The site considered here, on a PqqD family protein from Thiotrichaceae, mixes greasy strand side chains with charged and polar neighbours. An antibody Fv must cover the former without leaving the latter stripped of water and short of partners. All structures and effects described are computational predictions, assessed at the interface rather than measured.

Target sequence: MVKPTTRSPLKKEDIVLRDIGDETVLYNPQTKAIHVLNKTSSMVWESCDGKHSLEMIEKKIRDKFEVSSAQDVKEDIIESLNKFSELGLINQ

Starting Fv: VH: QVQLVQSGAEVKETGESLNISCKVSGNSSRFNIISWVRQMPGNGLEWMGRIIPNLDVANYRPSFQGHVTISADKSTSTAYLQWRSLKASDTAMYYCAREDGIEIAEGIFLFTIAIWGQGTMVTVSS VL: EIVMTQSPLTLPVTPGAPASISCRSSQSLVILGGYIQLDWYLQKPGQSPQLLIYLVSNRASGVPDRFSGSGSGTDFTLKISRVEAEDVGVYYCMQDLPNSDFGQGTRLEIK

Folding the sequences together gives this model.
């Protein structure tokens, strides 16, 4: 659940990010779990620096991918952030 | 078919160095996680550590930290277990094993030790 | 370190009879969305270990359905519904987070 205190999501310090072939992956050493990111999730992750609000992330994605107004960009971002939170990849 | 082929048996003396290898053939895994497991004569299995070459990550059971080094050569799909100075208590069978990914949700993987090499017997005498 | 304790350590079984092996962890193994990285291995005489069961209850490829795993929290069980001669060997449970810890092993013997 995205709350006001998580308006600018922040990566946990010990999460490893690597490119493997043409895929981007996150590794959580505490859970030994690997998350393979799609293009949208990758951009959301890059923006989890504590300085980007949900709206700022949305604008970056819209600008990068030339997505029309649809609507689903914000939902995709929220879904990615919820997954990151559930997987213990960002600070709560 | 994935196979892990380990280097041959070794007979050594205390204080000598040793490097044993584990070559993965038929590799289709995108993560190539290799664990090393020790089995002392007449005893059970003891995990020593693992390497995830594509992530530049290795971790060790604390009791082996500093005594052994686990490394890999991505270009040859080979993992290594190395000692700088062998002890008599290093006499054991050593297995390498590849961990296979289990996709628990779209894009999310857990890993389990699945495919084992044939083992390398190391005998260390004083 | 998580201590994995198996019981019994030696299990003589009449051919065709059921067998049950217990594995207890020193702390809960529940992680990530309720998943438990508890696996079972068989080492037949003179062979490398082989994976039997992963994530508590999933049979590895090629493992007969007479093998089943169950459990939660700290208590786990491997069952063999009808023991066959080829099942002889040492059975290990293992927890896999983030360091792997094996139980001490259960030697299954035909009597």

Numbering is sequential along each chain. Antibody residues are marked heavy or light, and all others belong to the target. The starting Fv serves as the current lead until a design improves on it.

With heavy F31W/E106S, the modelled interface is essentially unchanged. In CDR-H1, heavy Trp31 keeps the phenylalanine's contacts with Ile20, Val25 and Ile34 and also reaches Val36. Heavy Ser106 only grazes Lys83, replacing a glutamate that had no steady partner. The larger ring fits without evident benefit.

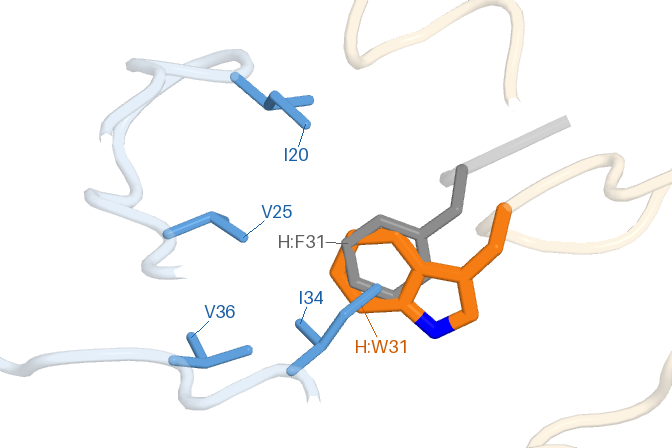
Heavy F31W beside Ile20, Val25, Ile34 and Val36, with the old side chain gray, the new one orange and target residues blue. Throughout, dashed lines are the polar contacts of just the one model drawn; the text counts only contacts that most of the models share.

Heavy L55E with light L97R makes the modelled interface deteriorate. Heavy Leu55, in CDR-H2, lies against Arg18 and Tyr27 and hydrogen-bonds to Arg18 through its backbone; glutamate retains none of this, despite its complementary charge. Light Arg97 gives up the leucine's contact with Thr31 and merely brushes Gln30. Lost nonpolar contact is the likely cost.

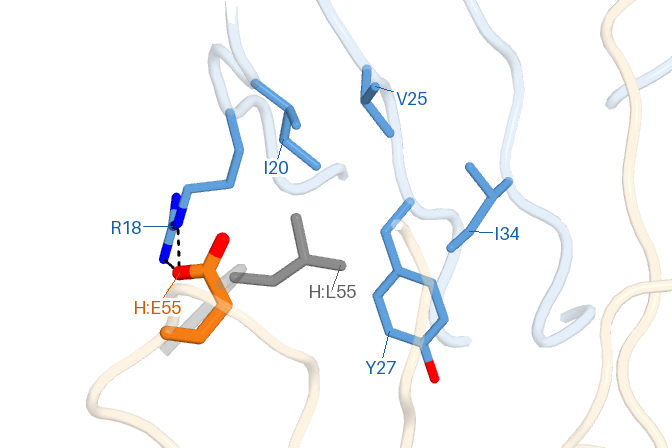
Heavy L55E with Arg18, Ile20, Val25, Tyr27 and Ile34.

Under heavy R30G/I52Y, the modelled interface deteriorates sharply. Glycine at heavy 30 abolishes a salt bridge to Glu23. Heavy Tyr52 touches Tyr27 as the isoleucine did and adds a hydrogen bond to it, while light Leu97 loses Thr31. A more flexible CDR-H1 or an ill-fitting ring in CDR-H2 could be responsible.

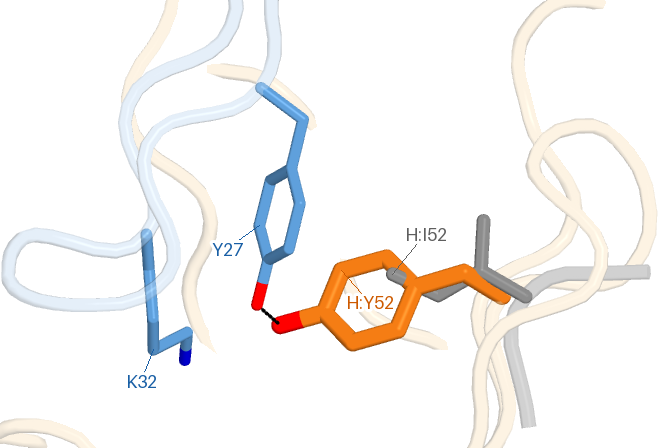
Heavy I52Y with Tyr27 and Lys32.

The design carrying heavy F31L/F109L also sees its modelled interface deteriorate. Heavy Leu31 holds Ile20 and Ile34 but no longer reaches Val25. In CDR-H3, heavy Leu109 preserves the main-chain hydrogen bond with Ile34, but its side chain rests on that residue instead of Val36. Leucine may cover this hydrophobic face less fully than an aromatic ring.

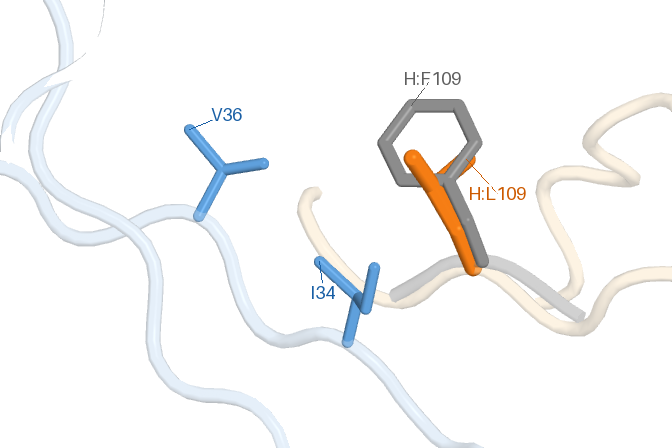
Heavy F109L with Ile34 and Val36.

Heavy R30T/I108V leaves the modelled interface about level. Heavy Thr30 forfeits the Glu23 salt bridge and only skims Ile20, and the shorter heavy Val108 keeps Leu87 while releasing His35. The salt bridge thus appears dispensable, so its loss alone is unlikely to explain the earlier glycine design.

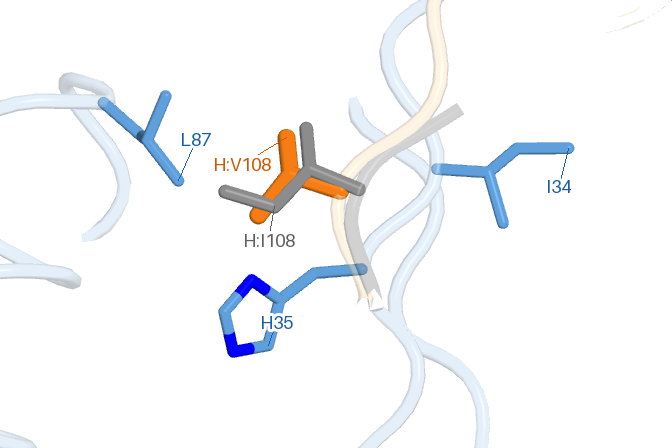
Heavy I108V with Ile34, His35 and Leu87.

The mutations heavy I52H/F109S cause the modelled interface to deteriorate. Heavy His52, like tyrosine before it, adds a hydrogen bond to the existing Tyr27 contact. Heavy Ser109 maintains the backbone bond with Ile34 but leaves Val36 uncovered. Both replacements of heavy Phe109 lose Val36, which suggests that this contact matters, although neither is tested alone.

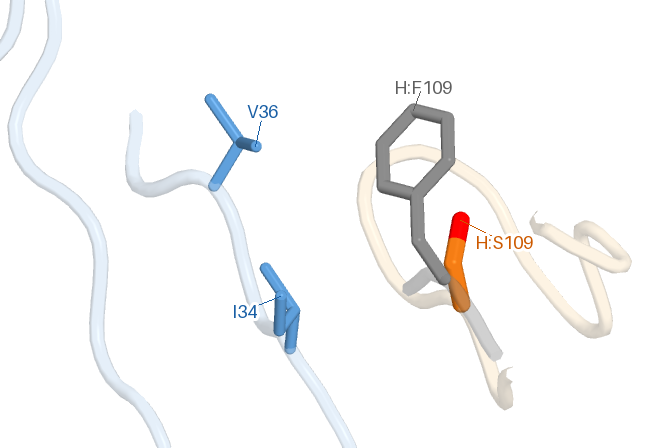
Heavy F109S with Ile34 and Val36.

With light G33Y/P98F, the modelled interface improves. In CDR-L1, light Tyr33 reaches Glu86 and Leu87 on the target helix, where glycine made no steady contact. In CDR-L3, light Phe98 settles against Pro29 and Gln30, whereas proline only grazed the target. Light Gln37 also gains a hydrogen bond to the Thr31 backbone. The added coverage plausibly outweighs the contacts lost by heavy Ile108 with His35 and light Leu97 with Thr31. This design becomes the current lead.

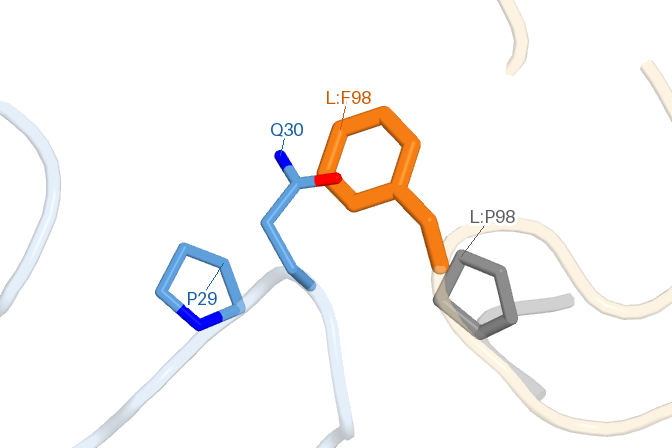
Light P98F with Pro29 and Gln30.

Adding heavy R30K/F31Y improves the modelled interface further. Heavy Lys30 keeps the Glu23 salt bridge, forms another with Asp22 and lies along Ile20. Heavy Tyr31 retains the ring's contacts with Ile20 and Ile34 and offers its hydroxyl to Glu23. Both residues seem suited to a boundary between hydrophobic and acidic surface, and both are carried forward in the current lead.

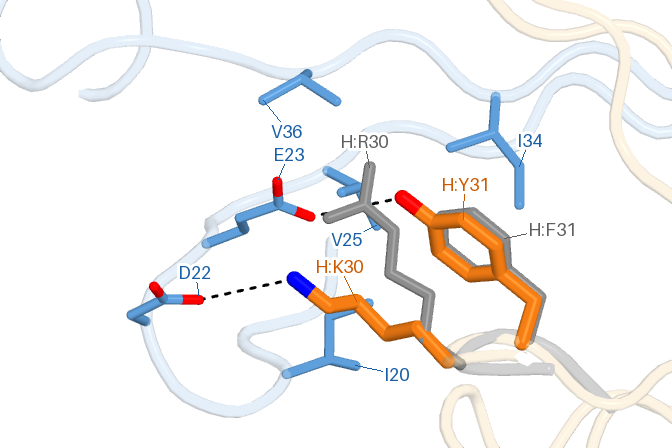
Heavy R30K/F31Y with Ile20, Asp22, Glu23, Val25, Ile34 and Val36.

Heavy I108T with light D96N makes no appreciable difference to the modelled interface. Heavy Thr108 trades the isoleucine's contact with Leu87 for a hydrogen bond and contact with His35. Light Asn96 turns a salt bridge with Lys32 into a hydrogen bond. These exchanges may be individually neutral or may cancel, and neither is retained here.

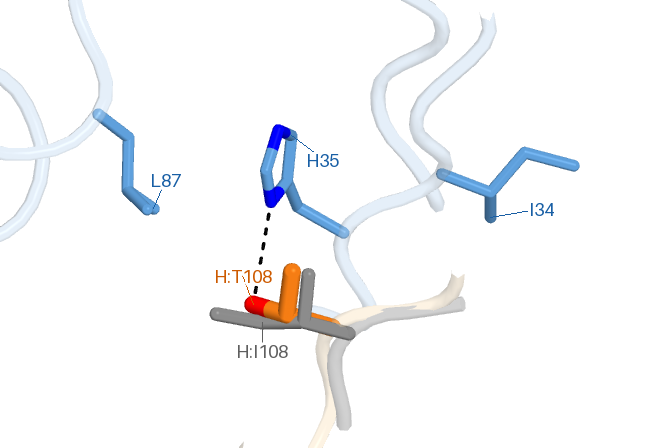
Heavy I108T with Ile34, His35 and Leu87.

For light L32F/D96N, the modelled interface improves, and the design becomes the current lead. Where leucine touched only Leu87, light Phe32 spans Thr31, Ala33, His35 and Leu87, linking loop, strand and helix. Light Ile31 also gains Thr31, although light Phe98 lets go of Pro29. Light Asn96 again hydrogen-bonds to Lys32; since it brought no gain in the preceding design, the ring is the likelier contributor.

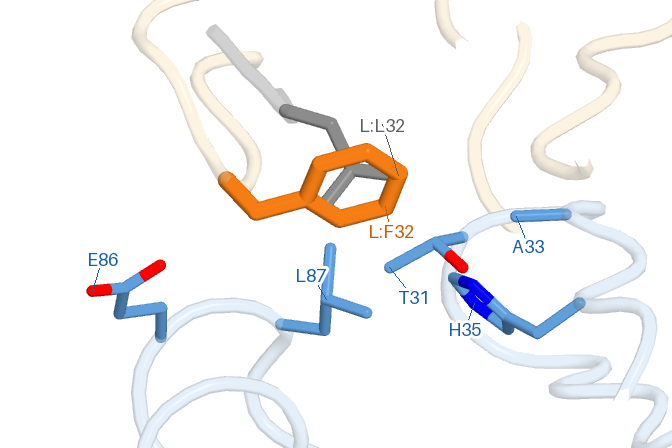
Light L32F with Thr31, Ala33, His35, Glu86 and Leu87.

On introducing heavy D56P/L110D, the modelled interface deteriorates markedly. Heavy Asp110 abandons the leucine's contact with Ala33 and hydrogen-bonds to His35, while heavy Pro56 loses a faint contact with Arg18. The pose shifts, moving heavy Tyr31 from Ile34 to Val25 and Val36. A carboxylate at a nonpolar contact is probably costly, though proline may also distort CDR-H2.

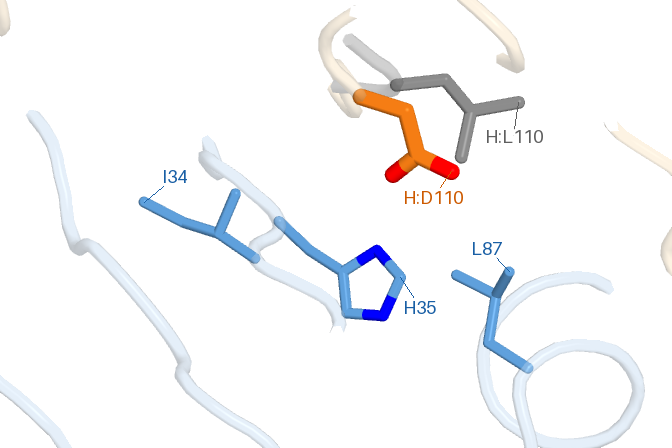
Heavy L110D with Ile34, His35 and Leu87, the old binder laid onto the new pose.

Heavy G107A/L110R likewise makes the modelled interface deteriorate steeply. Heavy Ala107 keeps the main-chain bond with Val36 and adds side-chain contact there and a backbone hydrogen bond to His35. Heavy Arg110 still touches Ala33 and bonds to the Thr31 backbone, but brings its positive charge close to Lys32. Light Ile31, Phe32 and Tyr33 lose Thr31, His35 and Leu87, respectively. Repulsion and disturbed CDR-L1 packing may outweigh the new bonds.

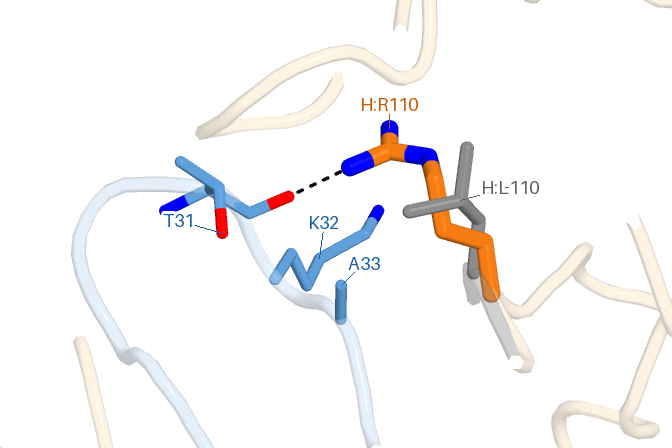
Heavy L110R with Thr31, Lys32 and Ala33.

When light F32Y/Y33F moves a hydroxyl between neighbouring rings, the modelled interface deteriorates. Light Tyr32 keeps the phenylalanine's contacts and adds hydrogen bonds to Asn28 and Thr31. Light Phe33 loses the tyrosine's hydrogen bond to Glu86 and is left only loosely near Glu86 and Leu87. The hydroxyl seems better placed at light 33, perhaps because it anchors that ring to the helix.

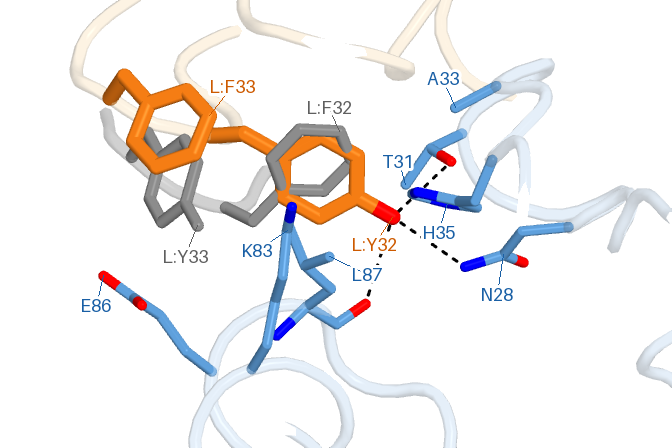
Light F32Y/Y33F with Asn28, Thr31, Ala33, His35, Lys83, Glu86 and Leu87.

With light F32M/L97E, the modelled interface deteriorates. Light Met32 reaches Thr31, Ala33 and Leu87 but not His35, which heavy Gly107 and Ile108 engage instead, and light Ile31 loses Thr31. Light Glu97 remains as peripheral as the leucine and forms no salt bridge with Lys32. A flexible chain may fill the space at light 32 less well than a flat ring.

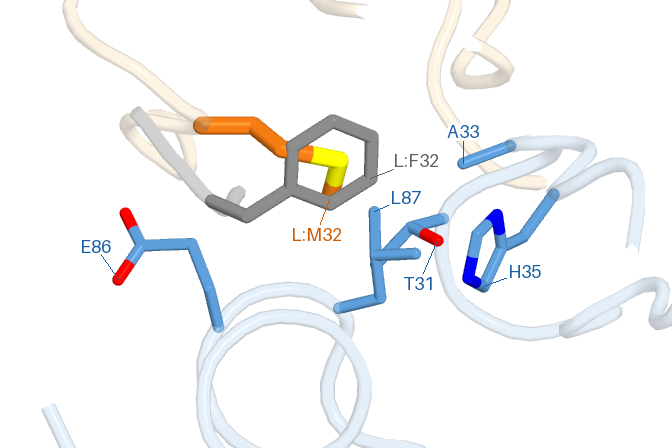
Light F32M with Thr31, Ala33, His35, Glu86 and Leu87.

Heavy L110Q with light S100D yields a modelled interface that deteriorates. Heavy Gln110 exchanges the Ala33 contact for a hydrogen bond to the Thr31 backbone, and light Ile31 again loses Thr31. Light Asp100 forms a salt bridge with Lys32, which serine only brushed, yet the design still falls behind. Together with the aspartate and arginine designs, this suggests that heavy 110 prefers a nonpolar side chain, though each replacement has an accompanying mutation.

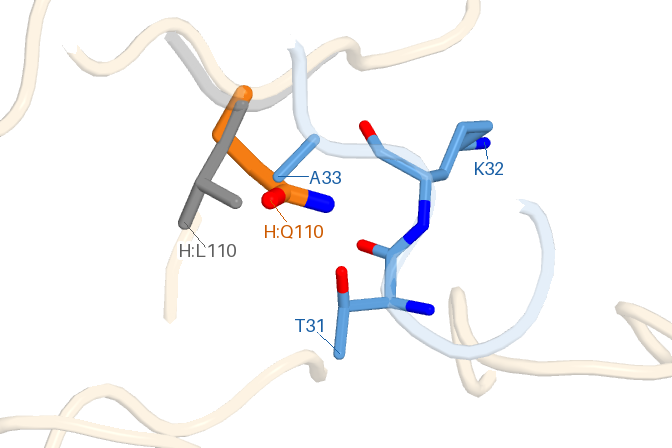
Heavy L110Q with Thr31, Lys32 and Ala33.

The best design overall combines heavy R30K/F31Y with light L32F/G33Y/D96N/P98F. Its modelled interface is confidently predicted and greatly improved over the start, although the Asp22 salt bridge and the heavy Tyr31 hydrogen bond do not persist in this model.

Final Fv: VH: QVQLVQSGAEVKETGESLNISCKVSGNSSKYNIISWVRQMPGNGLEWMGRIIPNLDVANYRPSFQGHVTISADKSTSTAYLQWRSLKASDTAMYYCAREDGIEIAEGIFLFTIAIWGQGTMVTVSS VL: EIVMTQSPLTLPVTPGAPASISCRSSQSLVIFYGYIQLDWYLQKPGQSPQLLIYLVSNRASGVPDRFSGSGSGTDFTLKISRVEAEDVGVYYCMQNLFNSDFGQGTRLEIK

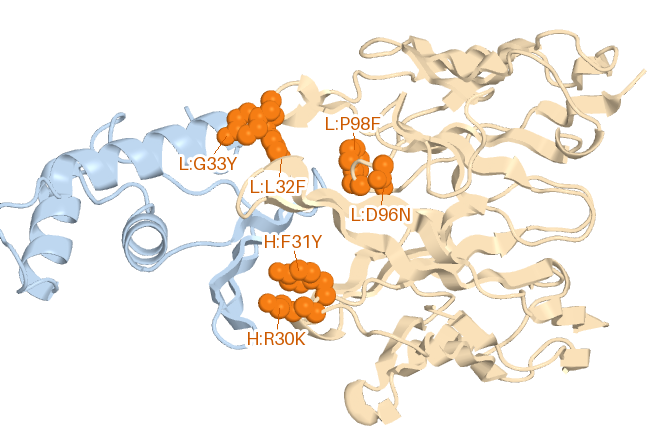
The final complex, with the target pale blue, the binder pale orange and side chains that differ from the start as orange spheres.

For this target, the predictions favor a CDR-H3 that pairs its backbone with Val36 and Ile34 through heavy Gly107 and Phe109, surrounded by hydrophobic side chains. These include aromatic rings at heavy 31, 109 and 111 over Ile20, Ile34 and Val36, leucine at heavy 110 against Ala33, and aliphatic residues at heavy 52, 55 and 57 around Tyr27. On the light chain, they favor Phe32 between strand and helix, Tyr33 at Glu86 and Leu87, and Phe98 beside Gln30. Heavy Lys30 suits Glu23, while heavy Glu99 and light Asn96 partner Lys32; heavy 108 appears tolerant.

With the caveat that mutations are tested in pairs, the predictions argue against polar or charged residues at heavy 55 and 110, smaller side chains at heavy 109, and polar rings at heavy 52. Extra hydrogen bonds and salt bridges generally fail to compensate for disturbed hydrophobic packing, and look most useful when that packing is preserved.